This chapter concerns a 67-residue minibinder against an orotidine 5'-phosphate decarboxylase / HUMPS family protein from Oenococcus oeni.

Target: MKLQAAIDRRSLQETIELAKKLDPIIDIVEIGTSAIKDFGFAALKNLKSEFHHAEILFDIKTNDEGDYEFKSGYKAGADILTVMGAMDLSTLKKTYQVSQDFHRDMFIDLMAMK

Starting binder: GRVGLRYEENGIRIIHTKDENIVSPSVPSLDILIIARIIKEDDELYIIAKVYDNGKLIREKKAKKKN

Every structure and binding outcome here was computed, not measured, and any of them could be wrong.

### Candidate 1: p.Glu20Leu/p.Ser24Gln

The first substitutions were made in the starting binder. Its Glu20, in a loop, used its side chain to hydrogen-bond to the backbone of the target's Met1 and also lay against the target's Lys2. Ser24, on a strand, rested against the target's Gln4.

The pair was predicted to bind worse, so the starting binder remained the best design so far. Leu20 kept only the contact with Lys2. Gln24 gained hydrogen bonds to the target's Gln4 and Glu30, but the binder's Arg13 lost its salt bridge to that same Glu30. A likely reason is that leucine, being nonpolar, could not replace glutamate's hydrogen bond.

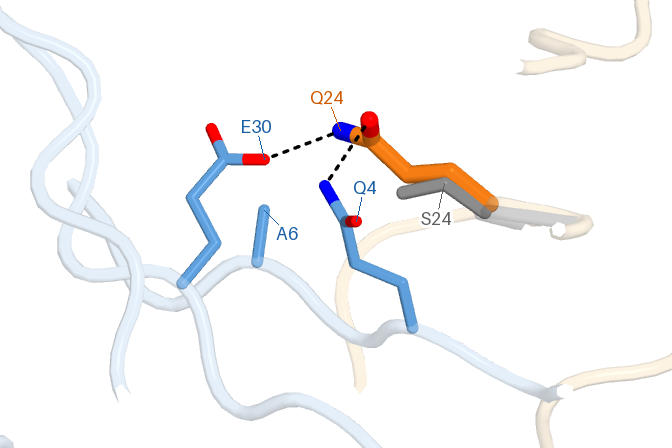
Close-up of p.Ser24Gln, with the old side chain in gray, the new one in orange and the target's Gln4, Ala6 and Glu30 in blue. Dashes in these pictures mark polar contacts in a single prediction; the text counts only contacts that most of the models share.

### Candidate 2: p.Arg6Ile/p.Lys61Leu

Arg6 sat on the binder's first strand, forming salt bridges with the target's Asp59 and Asp109 but also lying close to the target's own Lys61, a like charge. The binder's Lys61, in a loop near the end of the chain, hydrogen-bonded through its side chain to the backbone of the target's Met1.

With both changes the modelled interface improved, and they were carried forward. Ile6 gave up the salt bridges and settled against the target's Phe107, Ile108, Asp109 and Met111, while its backbone pairing with Ile108 and Leu110 stayed. Leu61 touched Met1 and Leu3. Nonpolar side chains probably suited these largely nonpolar neighbors, though the two effects were not separated.

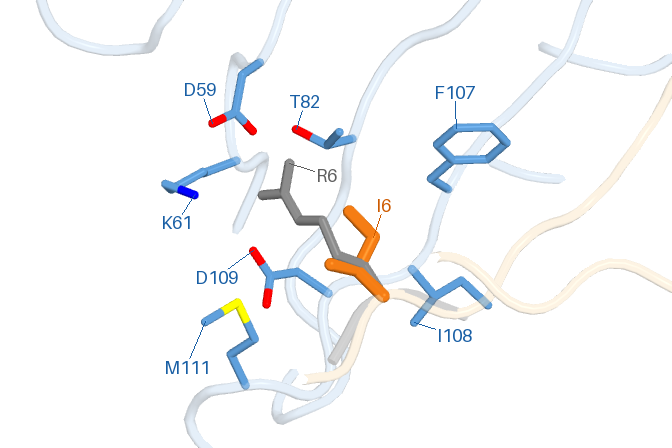
Close-up of p.Arg6Ile beside the target's Asp59, Lys61, Thr82, Phe107, Ile108, Asp109 and Met111.

### Candidate 3: p.Pro28Asn/p.Leu30Pro

Both positions lay in a loop. Pro28 leaned on the target's Ala5 and Leu22, and its backbone hydrogen-bonded to Arg10. Leu30 touched the target's Glu17 and Leu18, with a backbone hydrogen bond to Lys21.

Predicted affinity was higher, and both substitutions joined the best design so far. Yet Asn28 made only slight contact with Arg10, and Pro30 had no lasting contact at all. Nearby, the binder's Val27 gained backbone hydrogen bonds to the target's Ala6 and Arg10, and Pro25 reached Leu3. The contacts at the changed positions do not explain the gain; the new ones beside them may have contributed.

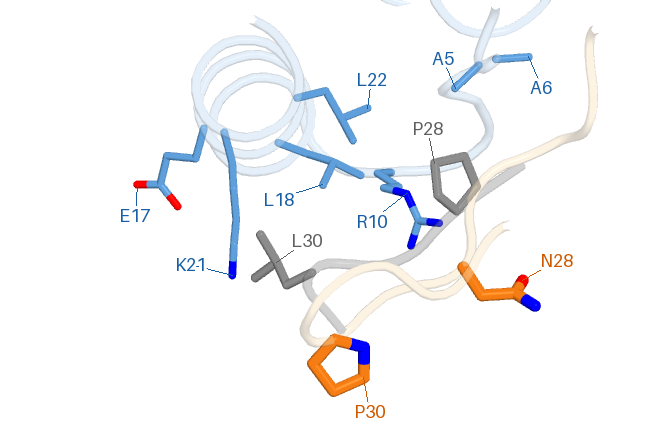
Close-up of p.Pro28Asn and p.Leu30Pro near the target's Ala5, Ala6, Arg10, Glu17, Leu18, Lys21 and Leu22.

### Candidate 4: p.Glu8Asp/p.Pro25Glu

Glu8, on the first strand, rested against the target's Met111. Pro25, on the third, touched Leu3 and shared backbone hydrogen bonds with Ala6.

This combination was expected to reduce affinity sharply, and neither substitution was kept. The model could not place the variant reliably, so its new contacts cannot be read. One possible factor is the charge that Glu25 would bring close to nonpolar Leu3.

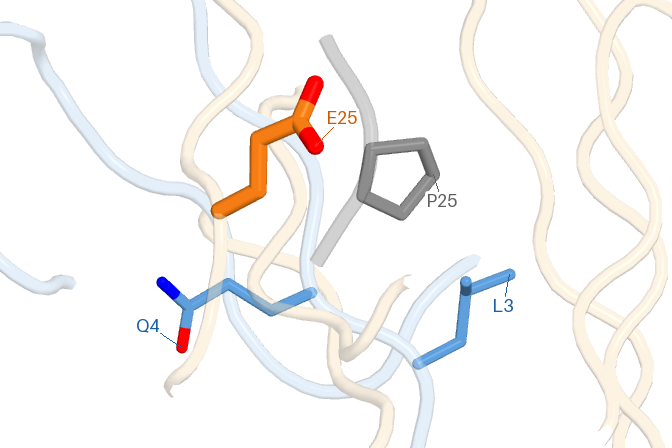
Close-up of p.Pro25Glu, laid onto the earlier design's pose, with the target's Leu3 and Gln4.

### Candidate 5: p.Ile12Asn/p.Ala63Glu

Ile12, on the second strand, had no lasting contact with the target. Ala63, near the binder's end, only grazed the target's Met1.

The modelled interface deteriorated badly, leaving the best design so far unchanged. Neither new side chain held on to the target. Elsewhere, the binder's Glu20 lost its contacts with Met1, and Val27 lost its backbone pairing with Ala6. Why such distant losses appeared is not clear from the contacts; polar Asn12 may have suited the binder's own fold less well than isoleucine.

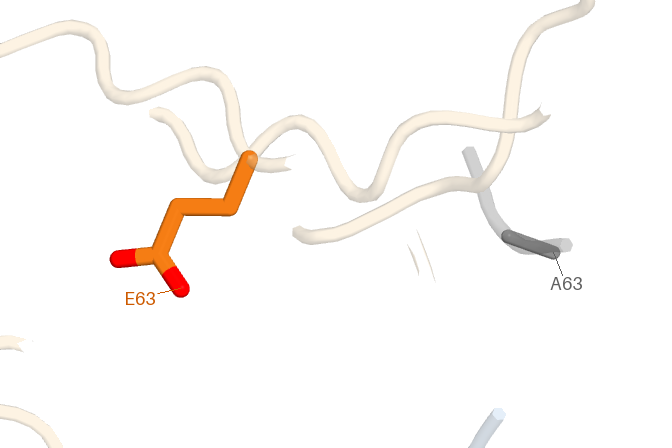
Close-up of p.Ala63Glu, with the old binder laid onto the new pose and no target residue near enough to be drawn.

### Candidate 6: p.Gly4Ala/p.Arg59Lys

Gly4, on the first strand, paired through its backbone with the target's Met106 and Ile108. Arg59, in a loop, used its side chain to hydrogen-bond to the backbone of Ile25 and to form a salt bridge with Asp27.

The modelled interaction got weaker, and both changes were dropped. Ala4 kept the backbone pairing and added contact with Phe107. Lys59 kept its hydrogen bond but not the salt bridge, a loss that may have counted. The binder's Val27 also left Leu18 and Leu22.

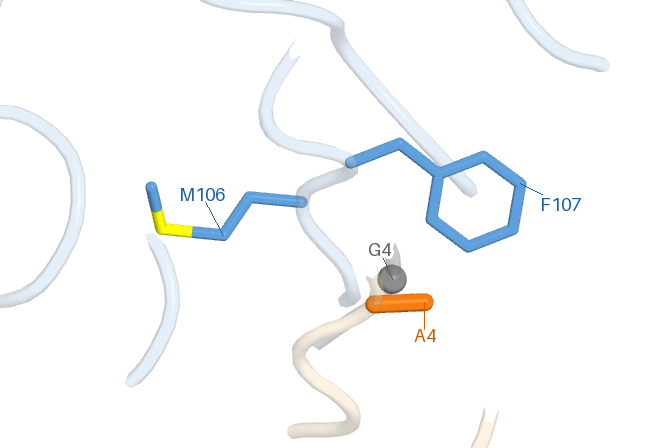
Close-up of p.Gly4Ala with the target's Met106 and Phe107.

### Candidate 7: p.Leu45Glu/p.Ala63Glu

Leu45, in a loop, had no lasting contact with the target, and Ala63 again offered only its slight touch on Met1.

Predicted affinity was much lower, so the best design so far stood. Both glutamates stayed clear of the target. The binder's Glu20 lost Met1 and Pro25 lost Leu3, while Val3, Pro30 and Ile35 picked up new nonpolar contacts. This mixed picture does not account for so large a drop.

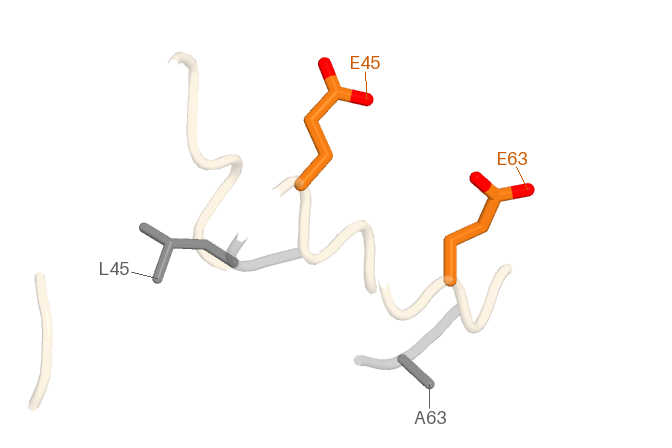
Close-up of p.Leu45Glu and p.Ala63Glu, with the old binder laid onto the new pose and no target residue near enough to be drawn.

### Candidate 8: p.Ile6Arg/p.Asn21Asp

Ile6 touched the target's Phe107, Ile108, Asp109 and Met111. Asn21, on the third strand, paired with Lys2 through its backbone.

The double substitution was predicted to bind worse and was not kept. Arg6 formed salt bridges with the target's Glu30, Asp59 and Asp109, while Asp21 preserved its backbone pairing. The new salt bridges evidently did not make up for what was lost, perhaps because Arg6 again sat close to the target's positively charged Lys61.

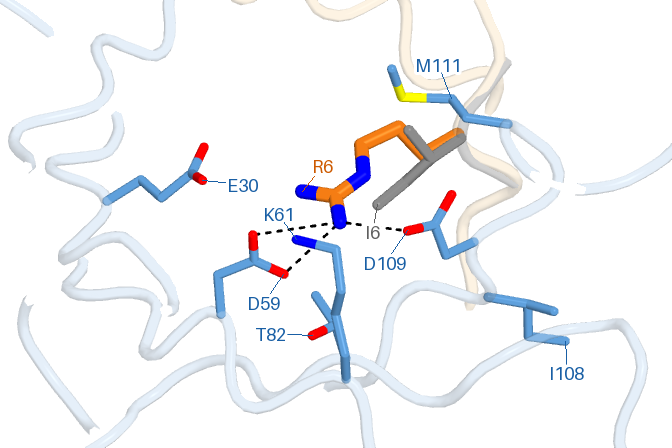
Close-up of p.Ile6Arg with the target's Glu30, Asp59, Lys61, Thr82, Ile108, Asp109 and Met111.

### Candidate 9: p.Ile6Trp/p.Val23Leu

Ile6 held the same nonpolar contacts as before. Val23, on the third strand, rested against the target's Met1 and paired through its backbone with Lys2 and Gln4.

Here the modelled interface deteriorated by a wide margin, and the best design so far was retained. Trp6 moved onto Glu30, Asp59 and Thr82, keeping Met111 but leaving Phe107 and Ile108. Leu23 added contact with Leu3. The binder's Arg13 lost its salt bridge to Glu30, and Glu20 its hydrogen bond to Met1. Tryptophan was probably too large for isoleucine's place.

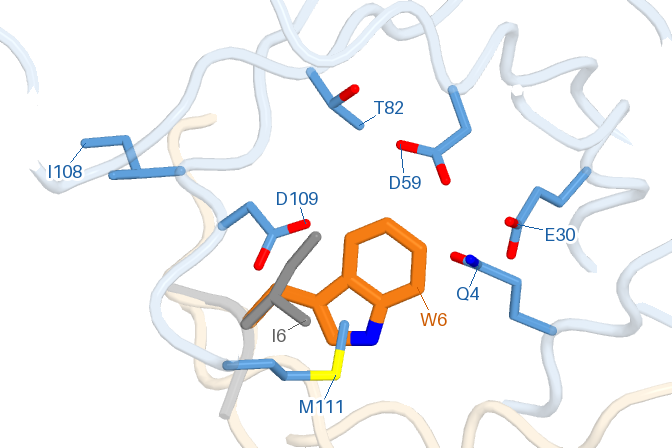
Close-up of p.Ile6Trp with the target's Gln4, Glu30, Asp59, Thr82, Ile108, Asp109 and Met111.

### Candidate 10: p.Arg2Phe/p.Ala63Val

Arg2, in the loop before the first strand, formed salt bridges with the target's Glu55 and Asp105, despite the like charge of Lys2 nearby. Ala63 made its slight contact with Met1.

The change was expected to reduce affinity greatly, and it went no further. Phe2 kept the backbone hydrogen bonds to Asp105 and Met106 but, being uncharged, could form neither salt bridge, a likely part of the cost. Val63 had no lasting contact.

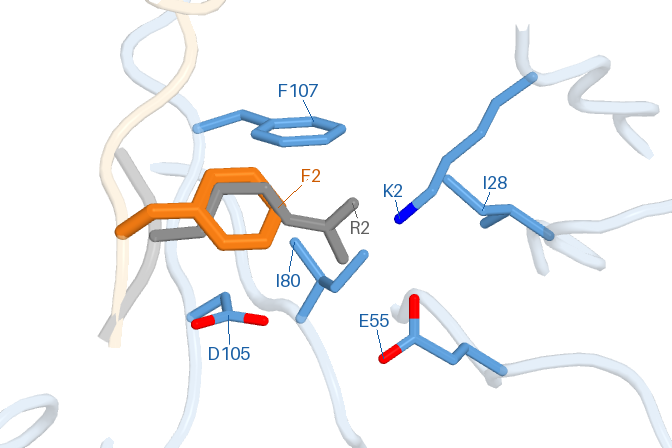
Close-up of p.Arg2Phe with the target's Lys2, Ile28, Glu55, Ile80, Asp105 and Phe107.

### Candidate 11: p.Val23Ala/p.Ala63Glu

Val23 covered the target's Met1 while pairing with Lys2 and Gln4; Ala63 grazed Met1 too.

The result was a weaker modelled interaction, and the best design so far did not change. Ala23 kept the backbone pairing but lost Met1. Glu63 now hydrogen-bonded to Met1's backbone, where Glu20 no longer did. One contact had apparently replaced another, and the smaller alanine may have left Met1 less well covered.

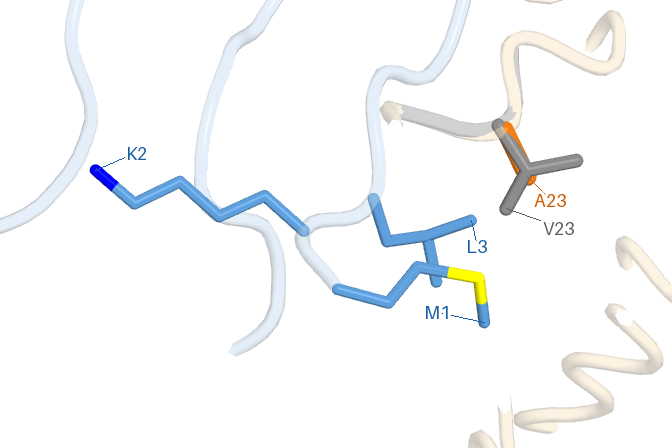
Close-up of p.Val23Ala with the target's Met1, Lys2 and Leu3.

### Candidate 12: p.Asp31Trp/p.Val51Arg

Asp31, in a loop, formed a salt bridge with the target's Lys21. Val51, in another loop, lightly touched Leu3 and Ile25.

The pair was predicted to bind far worse and was set aside. No trustworthy placement emerged, so the new contacts are unknown. Tryptophan has no negative charge to offer Lys21, which may be part of the reason.

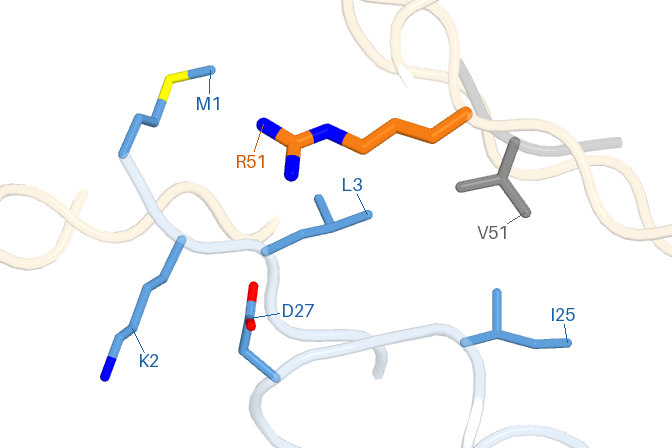
Close-up of p.Val51Arg with the target's Met1, Lys2, Leu3, Ile25 and Asp27.

### Candidate 13: p.Asn21Tyr/p.Ile34Tyr

Asn21 paired with the target's Lys2 through its backbone, and Ile34, in a loop, rested against Leu3.

Predicted affinity fell heavily, and neither tyrosine was carried forward. Again the variant could not be placed with confidence. Two much bulkier side chains may have been hard to fit, but the model does not show which mattered.

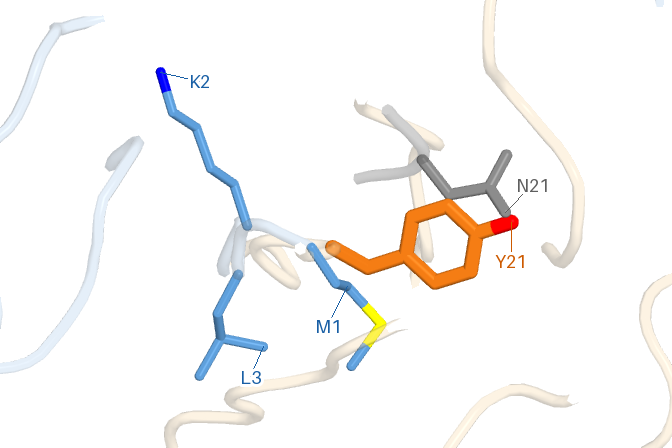
Close-up of p.Asn21Tyr, laid onto the earlier design's pose, with the target's Met1, Lys2 and Leu3.

### Candidate 14: p.Ile6His/p.Leu61Arg

Ile6 still lay against Phe107, Ile108, Asp109 and Met111, and the binder's Leu61 against Met1 and Leu3.

The modelled interface deteriorated, so both nonpolar residues stayed. His6 kept its backbone pairing but, of the side-chain contacts, only Met111. Arg61 gained a hydrogen bond to Met1's backbone and a salt bridge with Asp27. More polar side chains probably suited the nonpolar neighbors less well.

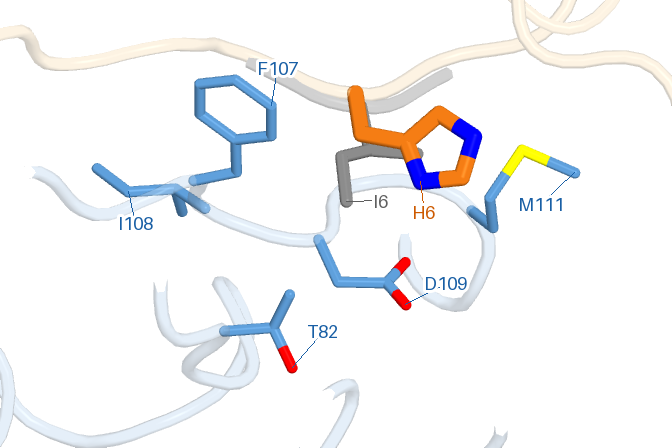
Close-up of p.Ile6His with the target's Thr82, Phe107, Ile108, Asp109 and Met111.

### Candidate 15: p.Arg13His/p.Glu20Asp

Arg13, on the second strand, formed salt bridges with the target's Glu30 and Asp59 and touched Met111. Glu20 hydrogen-bonded to Met1's backbone and rested against Lys2.

This version was predicted to bind worse, and the best design so far held its place. His13 kept only Met111. Asp20 kept its hydrogen bond but, one carbon shorter, no longer reached Lys2. The lost salt bridges offer a plausible reason, though either substitution could be responsible.

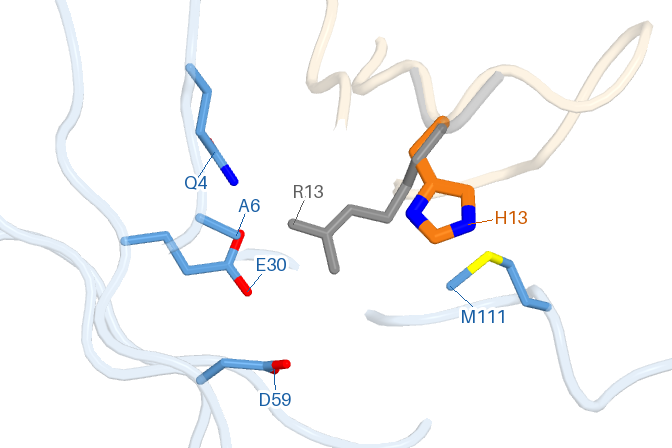
Close-up of p.Arg13His with the target's Gln4, Ala6, Glu30, Asp59 and Met111.

### Candidate 16: p.Leu5Val/p.Pro25Ala

Leu5, on the first strand, touched the target's Ile108 and Leu110. Pro25 rested against Leu3 and paired with Ala6 through its backbone.

The substitutions were expected to enhance affinity, and both were carried forward. Val5 kept only Leu110. Ala25 gave up Leu3 but now paired through its backbone with Gln4 as well as Ala6. That extra pairing may have helped, since alanine, unlike proline, has a backbone N–H.

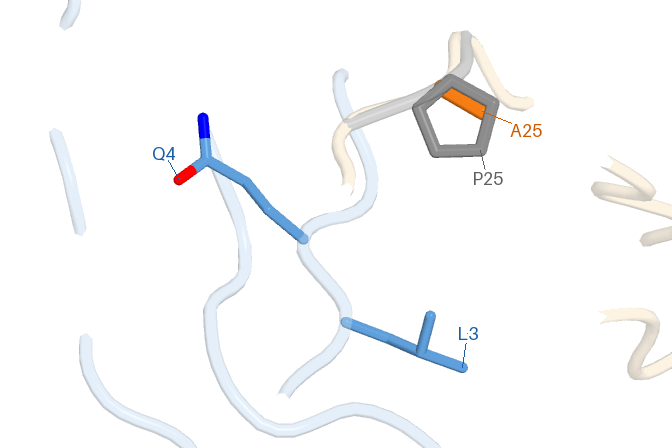
Close-up of p.Pro25Ala with the target's Leu3 and Gln4.

### Candidate 17: p.Glu20Val/p.Val27Trp

Glu20 hydrogen-bonded to Met1's backbone and formed a salt bridge with Lys2. Val27, in a loop, touched Ala5 and Leu18 and paired with Ala6 through its backbone.

The modelled interaction became much weaker, and neither change was kept. Val20 retained only contact with Met1, and Trp27 barely met Ala6. Loss of glutamate's charge and tryptophan's bulk may both have contributed.

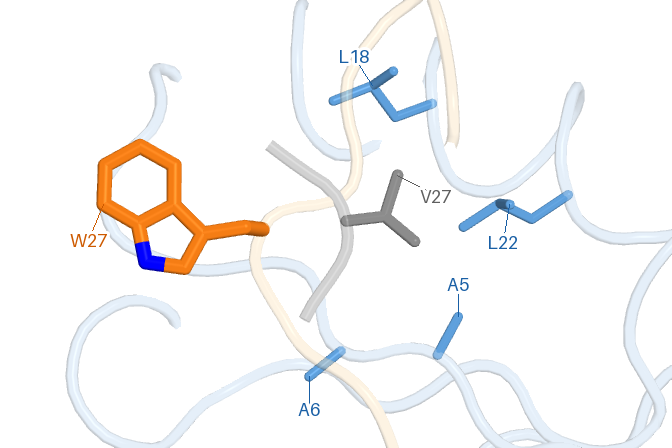
Close-up of p.Val27Trp with the target's Ala5, Ala6, Leu18 and Leu22.

### The best design

The best design overall was the one reached with candidate 16. It combined p.Leu5Val, p.Arg6Ile, p.Pro25Ala, p.Pro28Asn, p.Leu30Pro and p.Lys61Leu, and was predicted to bind far better than the starting binder.

Final binder: GRVGVIYEENGIRIIHTKDENIVSASVNSPDILIIARIIKEDDELYIIAKVYDNGKLIRELKAKKKN

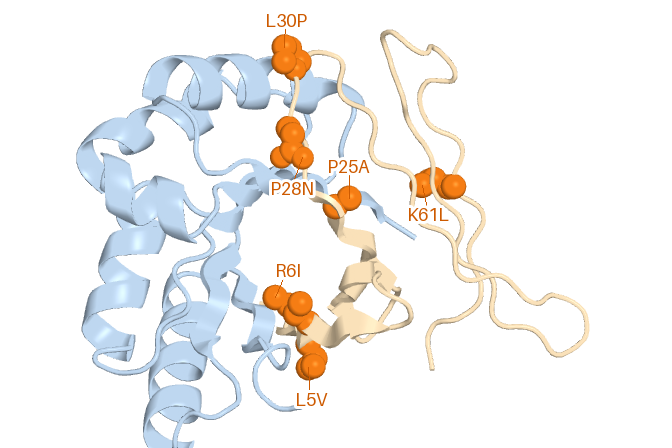
The whole final complex, with the target in pale blue, the binder in pale orange and the side chains that differ from the start as orange spheres.

### What this target wants from a binder

The predictions favor a first strand paired along the target's Met106 to Leu110, with a mid-sized nonpolar residue at binder position 6: isoleucine did better than arginine, tryptophan or histidine, though always alongside a second change. They also favor charge where the target offers a partner: arginine at positions 2, 13 and 59 facing acidic residues, and glutamate at 20 near Met1 and Lys2. Leucine, aspartate and valine at 20 all came with worse predictions.

On the third strand, valine at 23 and alanine at 25 suit backbone pairing with the target's Lys2, Gln4 and Ala6. Valine at 27 and leucine at 61 add modest nonpolar contact. The benefit of asparagine at 28 and proline at 30 remains unexplained.

The predictions advise against bulky aromatics at 6 and 27, glutamate at 25, and changes at 63, where neither glutamate nor valine appeared in an improved design. They also urge caution at positions 12 and 45, which hardly meet the target. Because substitutions were always paired, each of these lessons is a lead to test singly.